# Nanobody mutations against biphenyl 2,3-dioxygenase

The target is biphenyl 2,3-dioxygenase from Actinomycetes, possibly a single domain of it.

Target sequence: MKKFLSAVAGTTLAMGLLTGCGSADADEPAVVIEVSNMSYSPASVTIEKGQTVQWHFDDSGLPHDVAGDGPLEGDLKSELLTEGTYEYTFDEAGTFTYHCTPHPAMVGTIIVE

Starting nanobody, numbered sequentially along the chain: QVKLEESGGGLVQAGGSLRLSCAASGSTFSIRTMGWFRQAPGKEREFVADIEVDDDITYYADSVKGRFTIYRDNYKNTVYLQMNSLKPEDTAVYYCNAFLEGEKEFYWGQGTQVTVSS

The two are predicted to dock like this:
């Protein structure tokens, strides 16, 4: 059973604490990425294969999304959001980049080990 | 710090056009984007359009796409919003905003009223 710990309090980034398996109902994101100030924070995170990343959107009403590059194109793709969260589980090891569709200079990286 | 000054609002009949202007002054060097939001009475402020300063990449809310055009004057720190085919639901206070990369902050104008009569 896998356990994922995250802190989603304001601007606090929780690098997920990777523990054993949780039940299907108890899965939590390994990492929370804040989408604010025209950026993804942190811009680069490292997770283990099979872990889930959560993006939390709060940028003063400016819409953002998460759009995967390269191998993730069309697969990692959120709606355009002004608030709330989007989650994605990374099942393949690798280094993956993504961007904001309206703001392509907003770039982030997920390293999956 | 920057100061944003909007102009060009007013009263117009449905189907008409207006052009809003927003001039930025002060420490404008680090402006990354300029754009427009609007707020109708009793509603949350909503995104309308923005433009990236370095490459003029634009983005529009679905509700205005095809009717509104955002553009910059390359020689001034001024952004424009050309609003065509105006509808009563476009009635709002329109706010200019700018994001400054160095400060990681948004700056807002005081707003300009647009009223579209049916």

All structures and binding effects here are computed predictions, and none has been tested by experiment.

Step 1. Problem: Judge the F99Y variant: does predicted binding to the target drop? Solution: Yes, it drops sharply. F99, in the binder's CDR3, rests against target N37 and M38. Tyrosine adds only a hydroxyl, yet the variant has no reliable docked position. That polar group may be hard to accommodate in this arrangement. The starting sequence remains the working design.

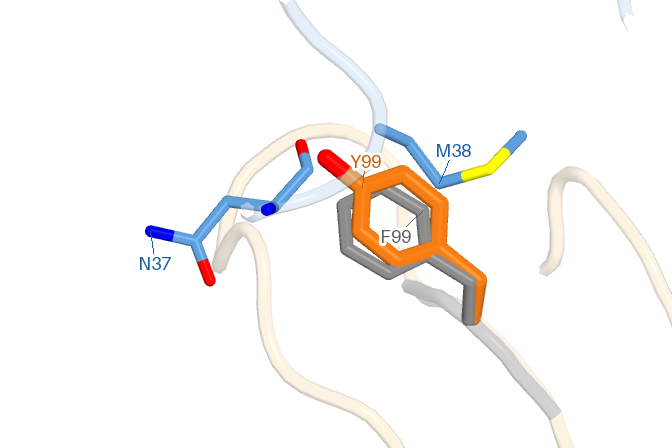
F99Y laid onto the earlier pose near target N37 and M38, with the old side chain gray, the new one orange and target residues blue. These views use one predicted model apiece and draw its polar contacts as dashes; the text follows the consensus of the predictions, so the two can differ.

Step 2. Problem: If the Y59W variant were made, would it lose grip on the target? Solution: No, its grip is predicted to tighten. In CDR2, Y59 lies against target L80 and P102. Tryptophan keeps both and also reaches target T101, probably because its broader ring covers more of this largely nonpolar patch. Y59W joins the working design.

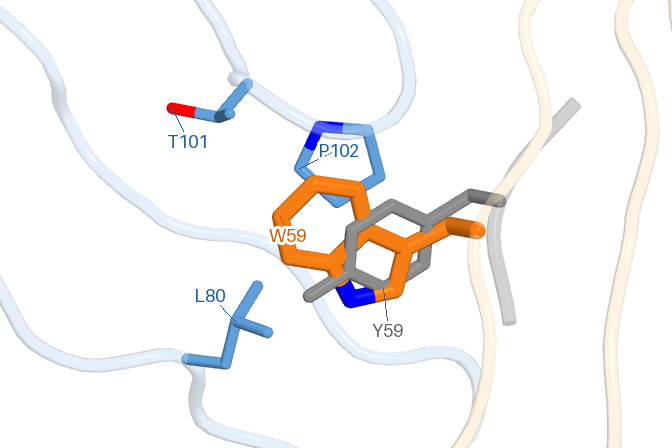
Y59W beside target L80, T101 and P102.

Step 3. Problem: How does E52Q/I57A/K104T change affinity for the target? Solution: The model lowers it greatly. In CDR2, I57 leans on target P104 and E52 grazes P102, H103 and P104, while K104 in CDR3 brushes target N37 and S39. The variant finds no dependable placement. Trimming isoleucine could remove useful nonpolar contact, but no single mutation can be blamed, and all are dropped.

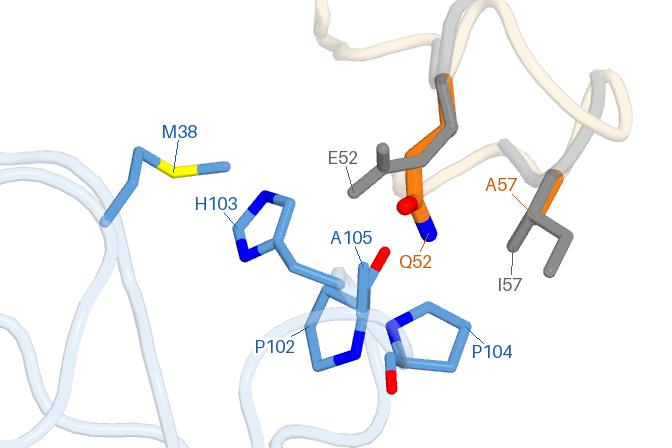
E52Q and I57A laid onto the earlier pose near target M38 and P102 to A105.

Step 4. Problem: Judge the E52F variant: does modeled binding drop? Solution: Yes, steeply. The binder's E52 only skims target P102 to P104, and with phenylalanine there the complex becomes uncertain. A rigid ring may crowd a spot that a flexible, polar side chain tolerates. E52 stays.

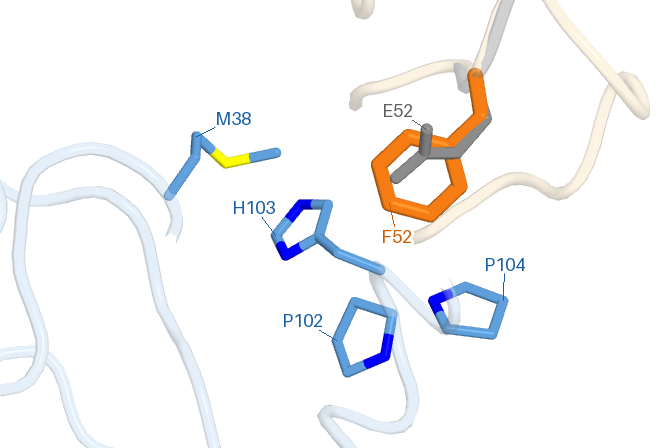
E52F laid onto the earlier pose near target M38, P102, H103 and P104.

Step 5. Problem: If the R32V variant were made, would it lose grip? Solution: Yes, its predicted grip loosens considerably. R32, in CDR1, lies against target M38 and hydrogen-bonds to its backbone. Valine keeps no stable contact with the target, presumably because it is short and has no side-chain hydrogen-bond donor. R32 stays.

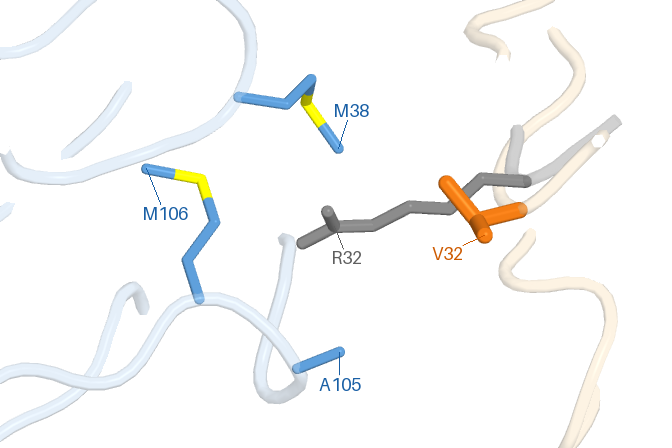
R32V near target M38, A105 and M106.

Step 6. Problem: How does D50Y change affinity? Solution: It is predicted to lower it greatly. D50, in CDR2, hydrogen-bonds to target H103. Tyrosine replaces a small acid with a large ring, and the model cannot settle the binder in place. The ring may not fit with its present neighbors. The working design is unchanged.

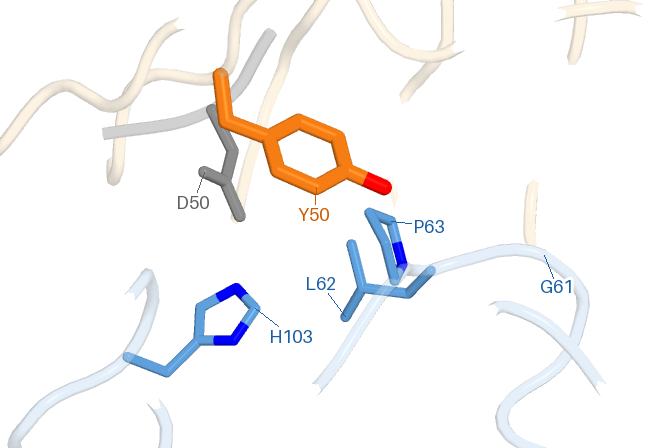
D50Y near target G61, L62, P63 and H103.

Step 7. Problem: Judge the K104G variant: does computed binding drop? Solution: Yes, it drops. The binder's K104 lightly touches target N37 and S39, whereas glycine only brushes N37. So faint a contact explains little, though glycine may also make CDR3 floppier. K104 stays.

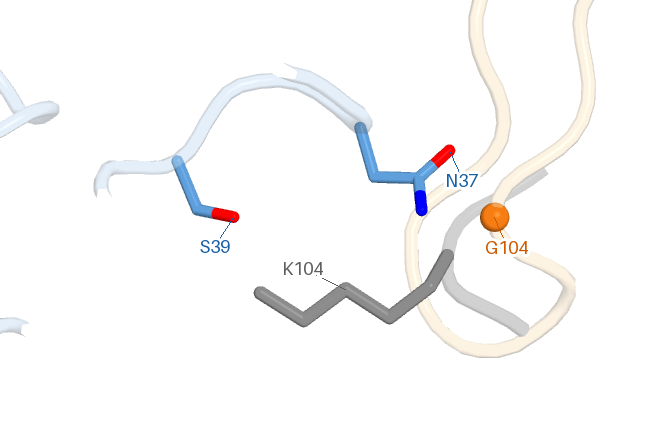
K104G near target N37 and S39.

Step 8. Problem: If the R32N/I57S/W59Y variant were made, would it lose grip? Solution: Yes, its grip is expected to loosen badly. Every side chain involved shrinks: R32 at target M38, I57 at P104, and W59 at L80, T101 and P102. No convincing complex emerges. The combined loss of contact surface is a plausible cause, though the shares cannot be separated. None is kept.

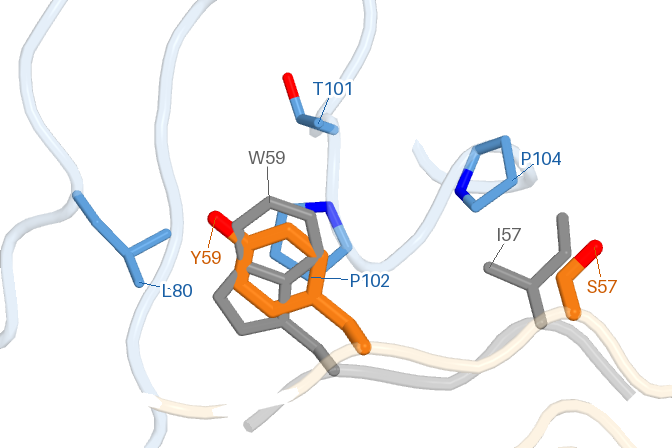
W59Y and I57S near target L80, T101, P102 and P104.

Step 9. Problem: How does E52W change affinity? Solution: The prediction is a large fall. Tryptophan replaces the glutamate that skirts target P102 to P104, and docking is again unreliable. Together with E52F, this suggests little room for an aromatic ring here. E52 stays.

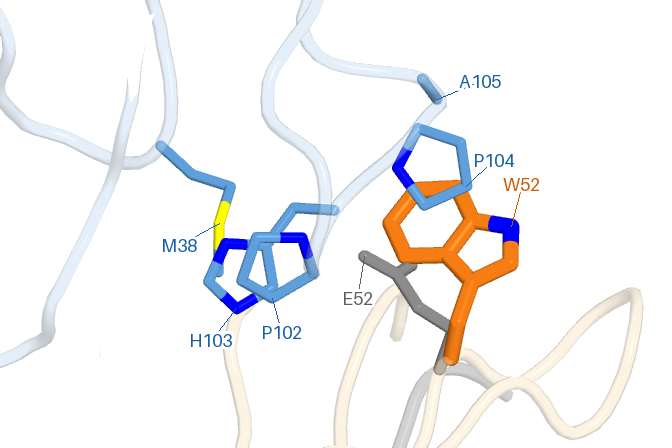
E52W laid onto the earlier pose near target M38 and P102 to A105.

Step 10. Problem: Judge the D50Y/E52Q/F99Y variant: does predicted binding drop? Solution: No, it climbs, and the binder shifts on the target. Y50 hydrogen-bonds to target H103, as aspartate did, and also presses against P63, P102 and H103. Y99 trades target N37 for H103 while keeping M38, and Q52 just touches T101 and P102. The binder's R32 leaves M38 for P104 and a hydrogen bond to the T101 backbone. In the framework, F37 exchanges target G61 for P63, and F47 loses L62. Each tyrosine was harmful alone, so the gain appears to depend on the combination, perhaps because the new pose makes room for both rings. All three mutations enter the working design.

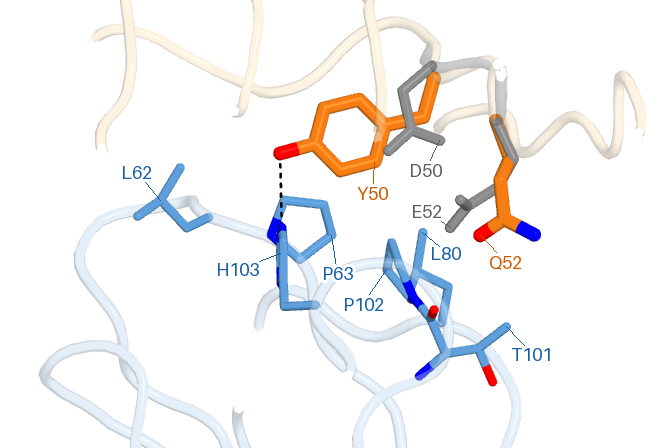
D50Y and E52Q, with the old binder laid onto the new pose, near target L62, P63, L80 and T101 to H103.

Step 11. Problem: If the R32I/T33K/Y99F variant were made, would it lose grip? Solution: Yes, its modeled grip loosens severely, leaving no trustworthy pose. Isoleucine replaces the arginine bonded to the target's T101 backbone, a long charged lysine replaces CDR1's T33 against target P102, and position 99 loses its hydroxyl near M38 and H103. Any of these could matter, and none is kept.

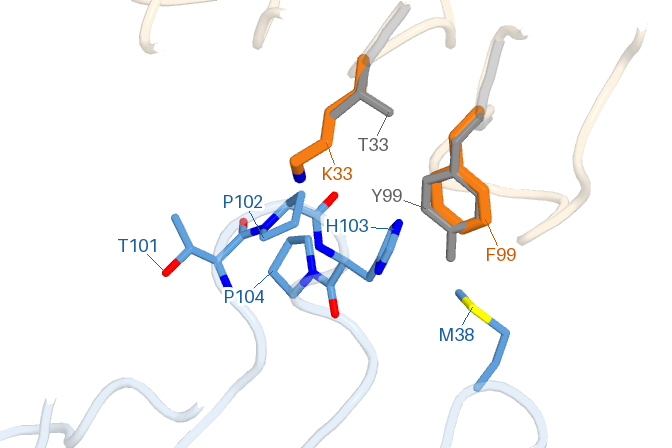
Y99F and T33K laid onto the earlier pose near target M38 and T101 to P104.

Step 12. Problem: How does R32Y/T33P/Y50V change affinity? Solution: The model lowers it greatly and cannot place the binder with confidence. Valine can reproduce neither Y50's hydrogen bond to target H103 nor its broad contact with P63 and P102. Proline may distort CDR1 where R32 and T33 meet target T101, P102 and P104. The causes are entangled, and the working design stands.

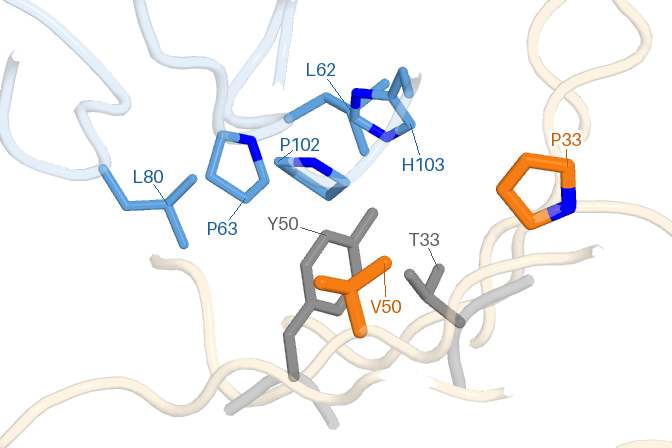
Y50V and T33P near target L62, P63, L80, P102 and H103.

Step 13. Problem: Judge the F106L variant: does predicted binding drop? Solution: No, it climbs. At this CDR3 position, leucine touches target M38 and L62 just as phenylalanine did. The binder's Y99 gains contact with target P104 and a hydrogen bond to the A105 backbone. Meanwhile binder R32 loses its bond to target T101, binder F47 leaves T82, and binder E101 leaves P104. The smaller side chain, still hydrophobic, may let Y99 settle more closely. F106L is carried forward.

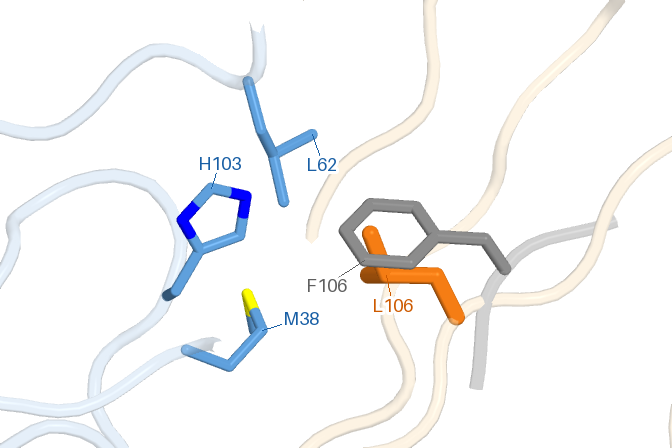
F106L beside target M38, L62 and H103.

Step 14. Problem: If the W59Y variant were made, would it lose grip? Solution: Yes, its grip is predicted to loosen markedly. W59 spans target L80, T101 and P102, but tyrosine now reaches only L80. As in step 2, the larger ring seems better at bridging these loops. W59 stays.

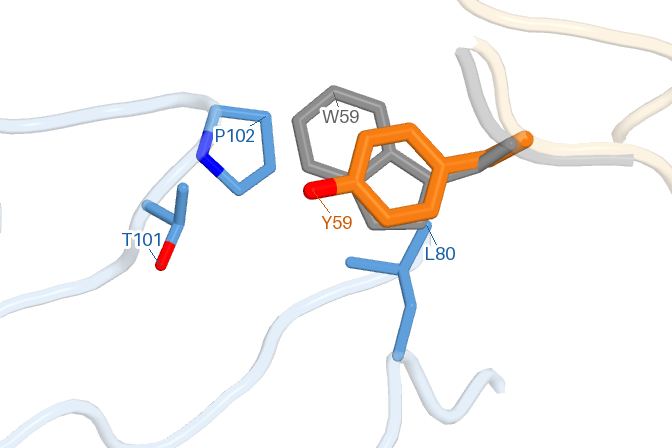
W59Y beside target L80, T101 and P102.

Step 15. Problem: How does R32W change affinity? Solution: It probably raises it, according to the model. By now the binder's R32 only rests on target P104. Tryptophan keeps that contact, adds P102 and restores a hydrogen bond to the T101 backbone. Indole offers a flat face for prolines and an NH donor, which likely suits this loop. R32W joins the working design.

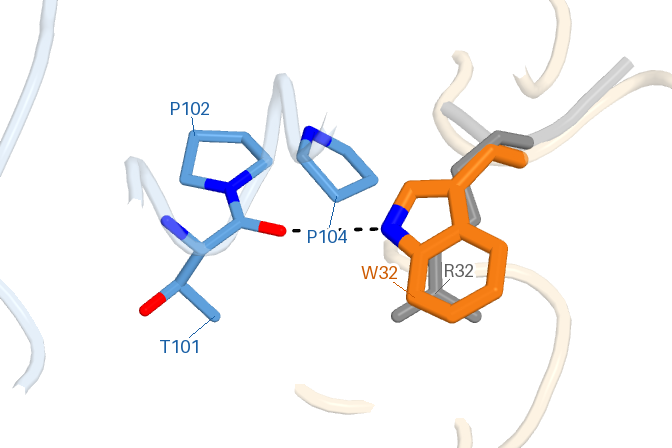
R32W beside target T101, P102 and P104.

Step 16. Problem: Judge the L106K variant: does computed binding drop? Solution: Yes, it drops sharply. Lysine still meets target M38 and L62, as leucine did, but the binder's framework W108 loses contact with L62. Placing a charge against these hydrophobic residues is probably costly. L106 stays.

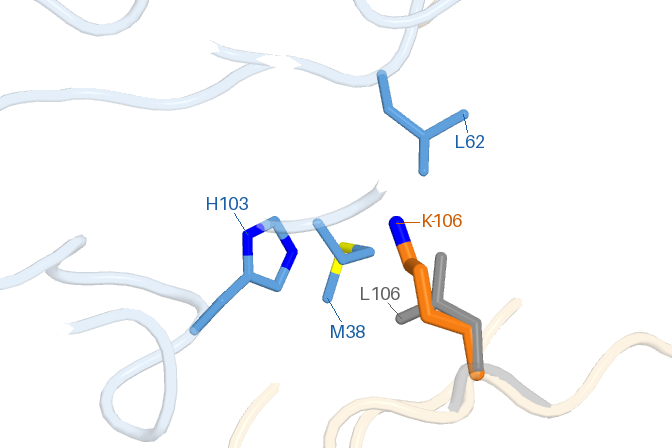
L106K beside target M38, L62 and H103.

The best design overall is the one from step 15, carrying R32W/D50Y/E52Q/Y59W/F99Y/F106L. Its interface is modeled with confidence, and its predicted binding is far better than that of the starting nanobody.

Final sequence: QVKLEESGGGLVQAGGSLRLSCAASGSTFSIWTMGWFRQAPGKEREFVAYIQVDDDITWYADSVKGRFTIYRDNYKNTVYLQMNSLKPEDTAVYYCNAYLEGEKELYWGQGTQVTVSS

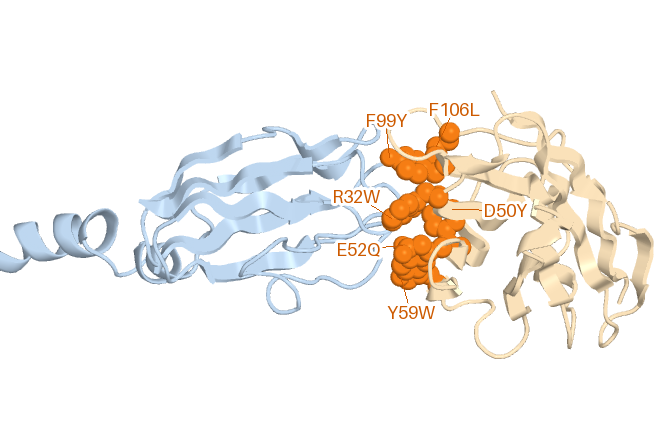
The whole final complex, with the target pale blue, the binder pale orange and side chains that differ from the start as orange spheres.

The predictions favor a binder that covers the target's proline-rich T101 to A105 loop with aromatic side chains able to hydrogen-bond. Binder W32 lies on P102 and P104 and bonds to the T101 backbone, Y50 bonds to H103, and Y99 bonds to the A105 backbone. The small, polar T33 bonds to the P102 backbone, and the broad W59 bridges this loop and target L80. The two tyrosines are favored as a set with Q52, since each alone weakens predicted binding.

Beside that loop, the predictions favor hydrophobic cover: binder L106 on target M38 and L62, with framework F37, F47 and W108 spread over target L62, P63 and L80. They disfavor a positive charge at binder position 106 and a return to tyrosine at 59. Valine at 32, aromatic rings at 52 and glycine at 104 also look best avoided, although these were tried only before the pose shifted.